Biochemist: The target is a bacterial DUF1579 domain-containing protein: MDQRCGVPKPDPARPPPPRHHREDEKMQVEQQAEHRWLMRLLGEWDSTGQCTAGPDTAEMRGRESVRALGDIWVLCEGEGEMPGGGQARMLMTLGYDPAQGCFLGSFAGSMMTHLWTYRGQLRGDTLLLDTEGPDFQGGTARYQDIIRLEGDDTRHMTSRMALPDGSWQEVMRATFRRRA

The starting minibinder is: GGFSPEYLLYLLVGAIKKDPKNAKKILESTLKLPDKPLYLANGGKEYPHTISEVYEKSKDEEEFVKTLKKEFKMPANLAKQLFEAHKLVEEAQ

The predicted pose of the binder on its target:
Amino acid sequence: MDQRCGVPKPDPARPPPPRHHREDEKMQVEQQAEHRWLMRLLGEWDSTGQCTAGPDTAEMRGRESVRALGDIWVLCEGEGEMPGGGQARMLMTLGYDPAQGCFLGSFAGSMMTHLWTYRGQLRGDTLLLDTEGPDFQGGTARYQDIIRLEGDDTRHMTSRMALPDGSWQEVMRATFRRRA
Amino acid sequence: GGFSPEYLLYLLVGAIKKDPKNAKKILESTLKLPDKPLYLANGGKEYPHTISEVYEKSKDEEEFVKTLKKEFKMPANLAKQLFEAHKLVEEAQ
């Protein structure tokens, strides 16, 4: 319902258009505030991260390039160190669906076969992304990836896993700084 | 996103290889997730032994993997990575 063609108001001296619907107009998407919030992620970033639930504590350095897809999605291509050497590569997508009133997205990494799918809500400058994934006991757990913007040039990411008792365990955190 | 048991165990094995002097500490801190020693793929009931205790009681990888598959419904590849991590800790001592 919030999607509209940008059809101009008819000129009273001119007959109105014979129709207000065309195939191309159905395919166009009006950018919403939520999409504009996502566009703040665009650009080049350097990152430092830690696995906070596993092996100690060496910071994993990385970089990320974020580009737009149709001004309503962001594509986040990341690359980072792994503690034993080598590189991990990652692809995150994020968008917003006005019809559902929620953020949608996905995450894939070169070191895992599970595709993370997101549904999320924005609270101020903090995007809360709910997802599910494997636990280390052969089952499935709920996770949240939490993205908080701090001005234009810094953002923070925290990942946490729901434990069976209903509490949360942080499993990863990262800071991204815009590359000069 | 960027966290999963496969990724965690990849990090675990790599971290132990990089710092074998601390192998036992690395393994133990990794197995704190979740907060309890063993959680319950088998319908929510606690299993009274830790994964490390299963390693100690298993005669070989095949028995270890079979036990984790049976008791925790753990995929074989994940169980094999846990076995390798414990073996590396043992070798580092």

Structural biologist: Every structure and every shift in binding here comes from prediction, not measurement.

Biochemist: The first candidate swaps two binder residues, E6F in helix 1 and L33M in helix 2. Which way, if any, would that move binding?

Structural biologist: Downward, by prediction. Neither the starting design nor this candidate can be placed reliably on the target, so there are no contacts to explain it. The starting design remains our template, the best so far.

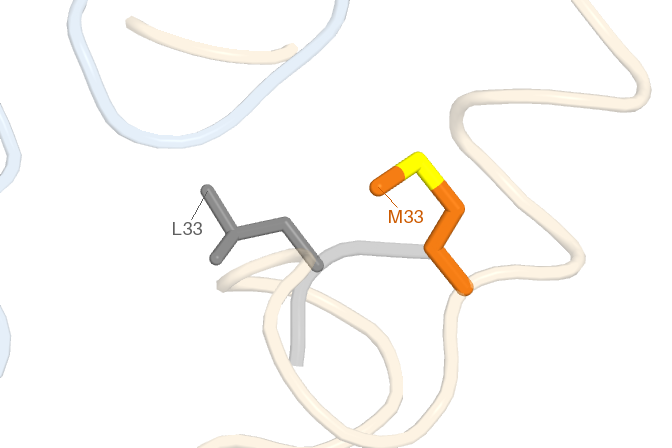
L33M, with the old binder laid onto the new pose, the old side chain gray and the new one orange; target residues, blue in close-ups, are too distant to appear here. These views use one predicted model apiece and draw its polar contacts as dashes; a bond that most other predictions lack is treated as absent in the text.

Biochemist: Does I26V, in helix 2, show enhanced affinity over the template?

Structural biologist: No, predicted affinity is diminished. Valine keeps isoleucine's branching with one carbon fewer, but the binding geometry is still uncertain, so the cause is unclear.

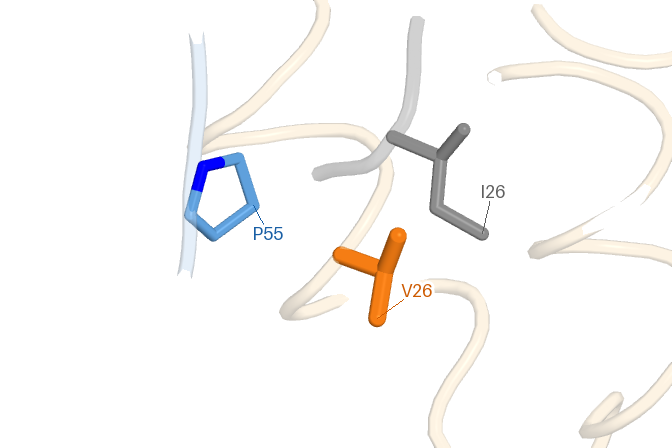
I26V, with the target's Pro55.

Biochemist: Would P5F, in helix 1, bind less or more avidly?

Structural biologist: Less avidly, as modelled. A rigid proline gives way to a large aromatic side chain, and the binder still finds no definite position on the target.

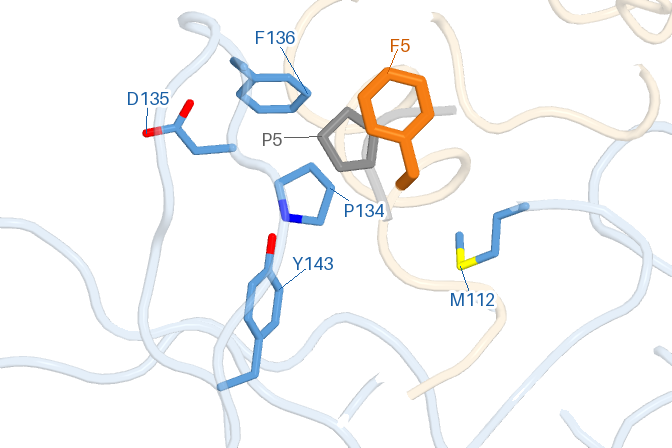
P5F, with target residues Met112, Pro134, Asp135, Phe136 and Tyr143.

Biochemist: In what direction would L8P, in the same helix, take binding?

Structural biologist: Downward, the prediction says. Proline lacks the backbone hydrogen-bond donor a helix relies on, so it may distort helix 1, though I have no dependable contacts to go on.

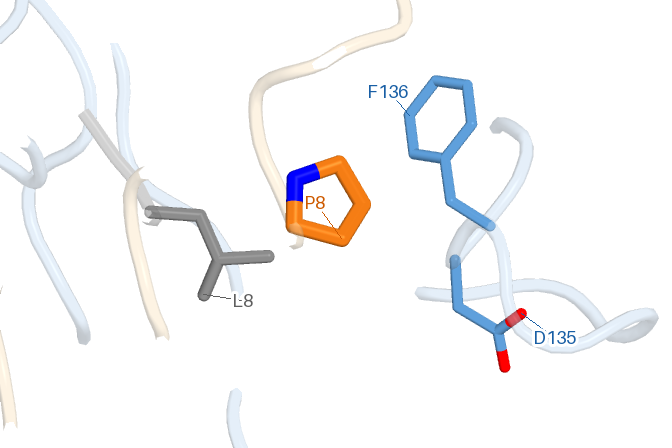
L8P, with the old binder overlaid on the new pose, and the target's Asp135 and Phe136.

Biochemist: Does E6K together with L33E enhance affinity?

Structural biologist: No, computed affinity is diminished. One swap reverses a charge and the other puts an acid in place of a hydrophobic residue. The placement remains unresolved, and I can't blame either alone.

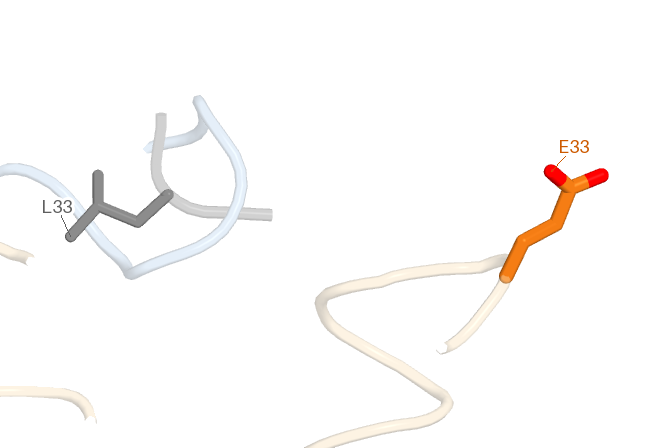
L33E, with the old binder overlaid on the new pose and no target residue near enough to draw.

Biochemist: With L8F in helix 1 and F72I in helix 4, does the candidate bind less or more avidly?

Structural biologist: Far more avidly, by prediction, and a well-defined complex now appears. The binder's Phe8 lies against the target's Ala53, Gly54 and Phe136, while the backbone of its Ile72 hydrogen-bonds to target Gln137. A flat ring plausibly suits those small loop residues and their aromatic neighbor, but the swaps come together, so neither gets sole credit. This becomes the template.

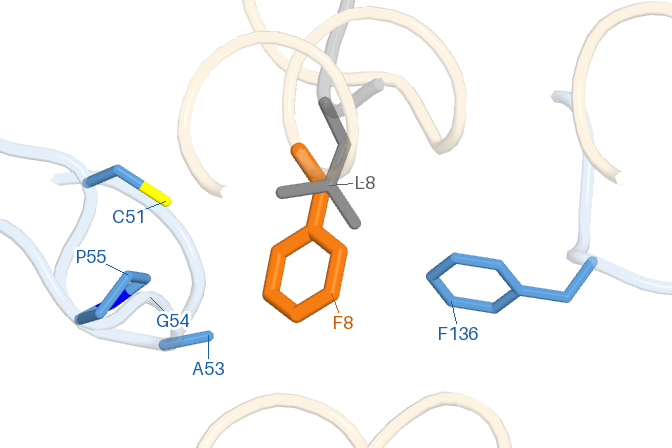
L8F, with target residues Cys51, Ala53, Gly54, Pro55 and Phe136.

Biochemist: Where would F3I, in the binder's opening loop, send binding?

Structural biologist: Steeply downward in the prediction. In the template, Phe3 nestles against the target's Cys51, Tyr143, Val171 and Met172, a largely hydrophobic patch on its strands. With isoleucine, the binder no longer docks convincingly. I infer that the patch needs the ring's reach and breadth.

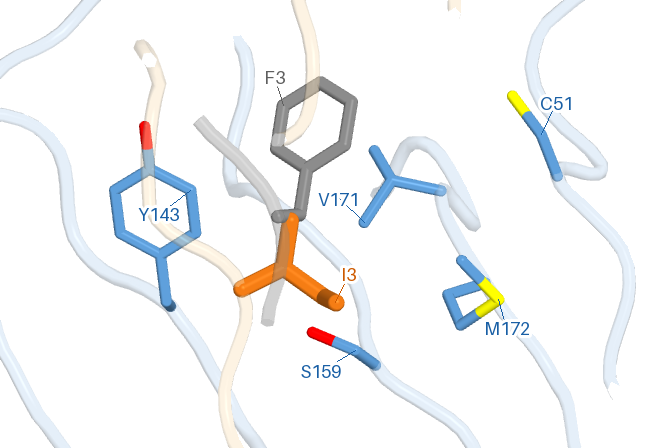
F3I, with target residues Cys51, Tyr143, Ser159, Val171 and Met172.

Biochemist: Does G1L, at the binder's amino terminus, show enhanced affinity?

Structural biologist: No, modelled affinity is diminished. The backbone of Gly1 hydrogen-bonds to the target's Tyr118 and Asp145. Leucine instead rests on target residues Met157 through Ser159 and Met172 through Ala174. Giving up the polar anchor seems to cost more than this packing returns, even with a new backbone hydrogen bond between binder Lys73 and target Gly138.

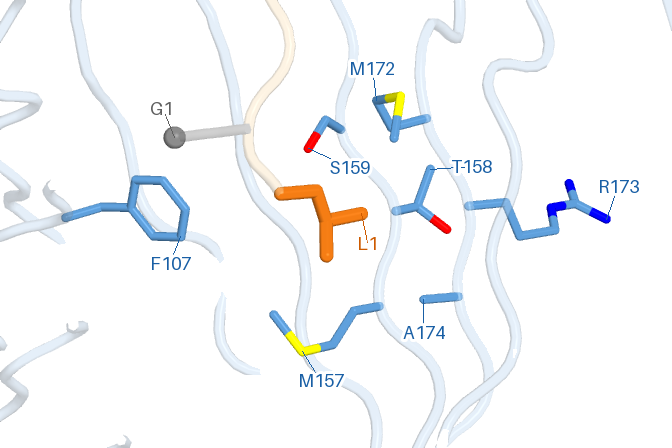
G1L, with the old binder overlaid on the new pose, and target residues including Met157, Ser159, Met172 and Ala174.

Biochemist: Would P5E bind less or more avidly than the template?

Structural biologist: Far less avidly, as computed. The binder's Pro5 sits against the target loop of Pro134, Asp135 and Phe136, and with glutamate the complex loses its defined arrangement. Repulsion from that aspartate could contribute, but phenylalanine also fares worse in the starting design, so proline's compact, rigid shape may be what matters.

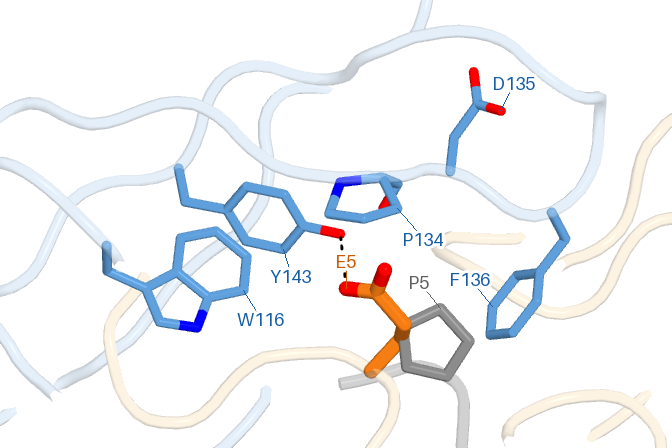
P5E, with target residues Trp116, Pro134, Asp135, Phe136 and Tyr143.

Biochemist: Which way, if any, would I26M shift binding?

Structural biologist: Downward, by prediction. The binder's Ile26 only grazes target Pro55, and methionine makes fuller contact, but the surrounding interface shifts. Binder Phe3 and Leu9 gain target Phe136, and binder Phe8 gains target Cys51. Meanwhile binder Phe3 and Leu11 lose that cysteine, and Ile72 loses its hydrogen bond to target Gln137. The rearrangement apparently outweighs the local gain.

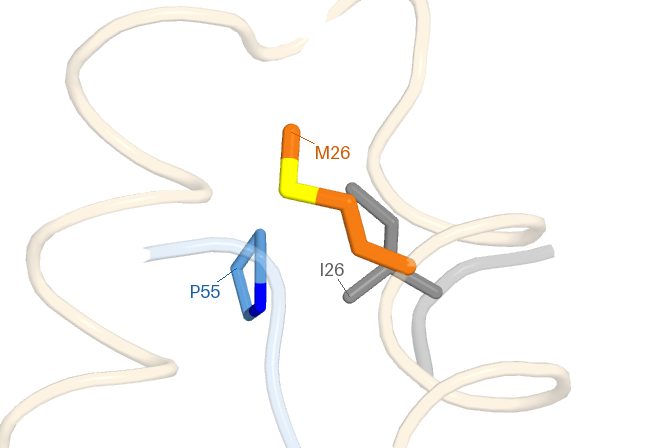
I26M, with the old binder overlaid on the new pose, and the target's Pro55.

Biochemist: Is affinity enhanced by P37V, in helix 2?

Structural biologist: Yes, predicted affinity is greatly enhanced. The binder's Pro37 merely brushes the target's Gln137 and Pro164, whereas valine presses against its Phe136 and Pro164. Further along, binder Leu40 gains target Leu163, and binder Ala41 gains target Pro164. Valine offers a branched hydrophobic surface and restores a backbone hydrogen-bond donor, which may let this stretch of helix settle against the target. The swap joins L8F and F72I in the template.

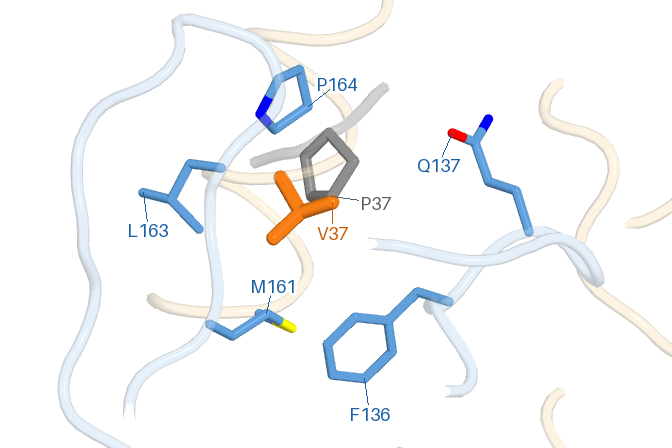
P37V, with target residues Phe136, Gln137, Met161, Leu163 and Pro164.

Biochemist: Does P75Y, in the loop between helices 4 and 5, bind less or more avidly?

Structural biologist: Far less avidly, as modelled. The binder's Pro75 lies against the target's Gln137 and Gly138, and with tyrosine no trustworthy placement emerges. The larger ring may not fit there, or the binder's loop may depend on proline's stiffness.

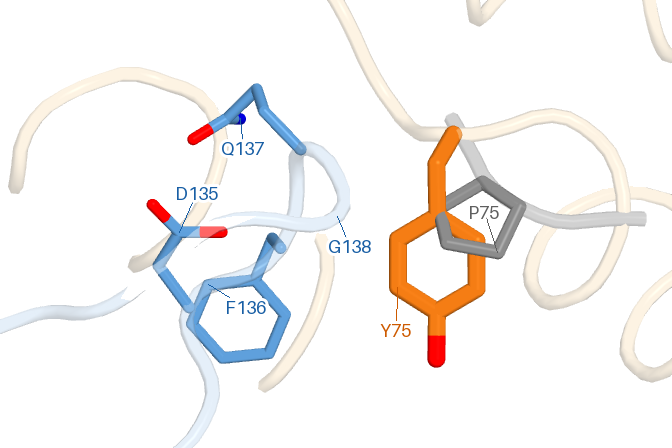
P75Y, with target residues Asp135, Phe136, Gln137 and Gly138.

Biochemist: In what direction would F8W move binding?

Structural biologist: Downward, the prediction says. Tryptophan keeps phenylalanine's contacts with target Gly54 and Phe136, and trades packing against target Ala53 for a hydrogen bond to its backbone. Binder Tyr7 gains target Met111, but binder Phe3 loses target Cys51. The bigger ring may push the neighboring residues out of position, at a cost the new bond doesn't cover.

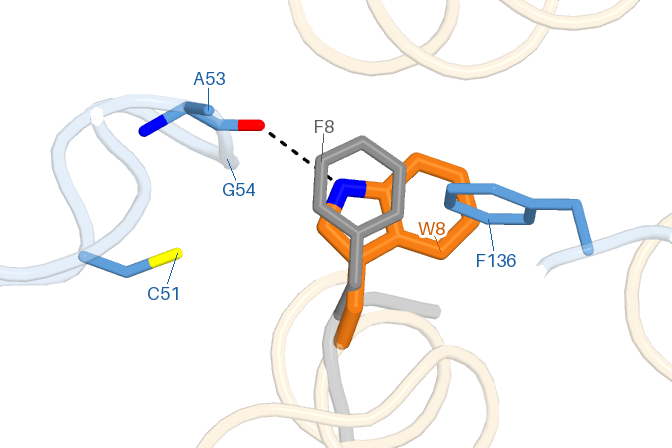
F8W, with target residues Cys51, Ala53, Gly54 and Phe136.

Biochemist: Does T30L with P34S, both in helix 2, show enhanced affinity?

Structural biologist: No, computed affinity is sharply diminished. The binder's Thr30 rests on target Gly54, while leucine finds no lasting partner. Serine at 34 still touches target Phe136, as proline does. In helix 1, Phe8 trades target Phe136 for Cys51, and Leu11 loses target Cys51 and Pro55, although Tyr7 gains target Met111 and Met112. That suggests a poorer seating of helix 1, but I can't assign it to either swap.

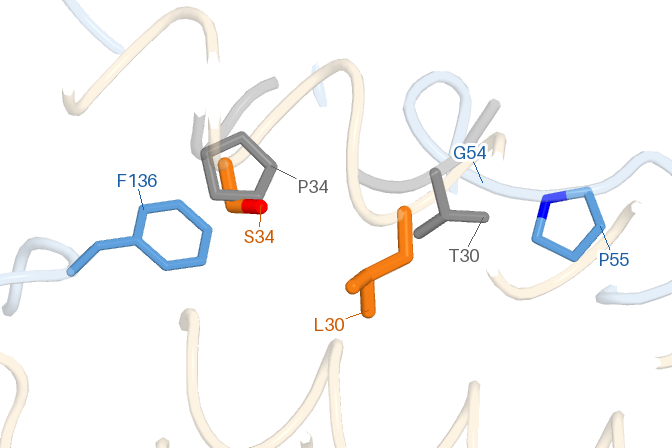
T30L and P34S, with target residues Gly54, Pro55 and Phe136.

Biochemist: Would S4L, in the opening loop, bind less or more avidly?

Structural biologist: Less avidly, by prediction. The binder's Ser4 scarcely reaches the target's Met112 and Pro134, and leucine meets both properly. However, the adjacent binder Phe3 loses target Cys51 and Met172 while gaining Met161, and binder Leu11 also loses that cysteine. Leucine's bulk probably unseats the phenylalanine.

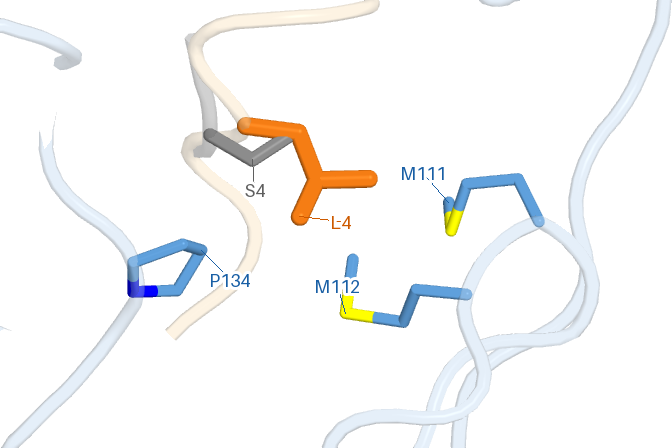
S4L, with target residues Met111, Met112 and Pro134.

Biochemist: Which way, if any, would S4T move binding?

Structural biologist: Upward, as modelled. Threonine also turns serine's faint touch on target Met112 and Pro134 into real packing, but the binder's Phe3 and Leu11 keep their partners. It retains the hydroxyl and adds only a methyl group, seemingly enough to fill the gap without crowding. The template takes this swap.

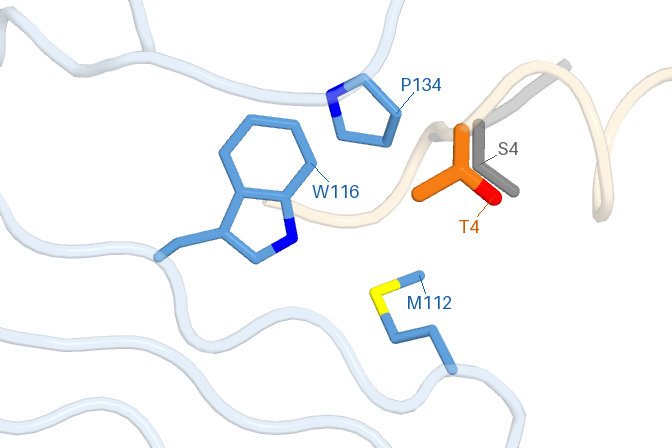
S4T, with target residues Met112, Trp116 and Pro134.

Biochemist: Which design comes out best overall?

Structural biologist: The one carrying S4T, L8F, P37V and F72I, which is predicted to bind far better than the starting design: GGFTPEYFLYLLVGAIKKDPKNAKKILESTLKLPDKVLYLANGGKEYPHTISEVYEKSKDEEEFVKTLKKEIKMPANLAKQLFEAHKLVEEAQ

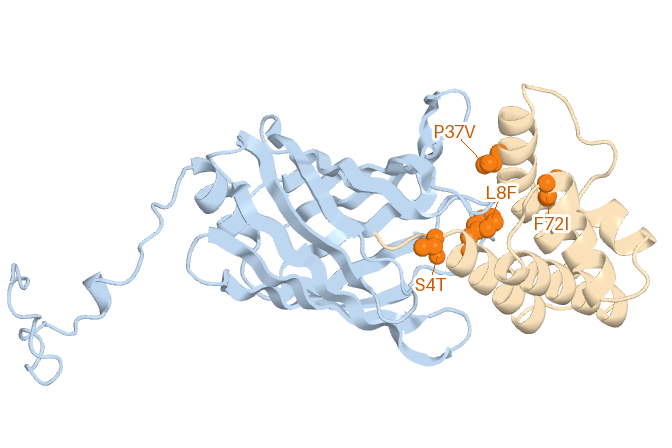
The whole final complex, with the target pale blue, the binder pale orange and the side chains that differ from the start as orange spheres.

Biochemist: So what does this target want from a binder?

Structural biologist: The predictions favor closely fitted hydrophobic packing, especially around the target's Phe136, which meets the binder's Pro5, Phe8, Leu33, Pro34, Val37 and Leu78. At binder position 8 they prefer phenylalanine to tryptophan. At 37 they prefer valine to proline, with helix 2 extending its contact over the target's Leu163 and Pro164.

At the binder's amino terminus, they favor glycine at 1, its backbone hydrogen-bonded to target Trp116, Tyr118 and Asp145, then an aromatic ring at 3 for the patch around target Cys51 and Met172, and a small, branched threonine at 4. The target's Gln137 and Gly138 are met by a compact proline at binder position 75, with the backbone of Ile72 bonded to the glutamine.

They argue against replacing the binder's Phe3, Pro5 or Pro75, against changing Thr30 and Pro34 together, and against leucine at 1 or 4, proline at 8, and valine or methionine at 26. Above all, they disfavor extra bulk that gains a local contact while dislodging the binder's Phe3 or Leu11.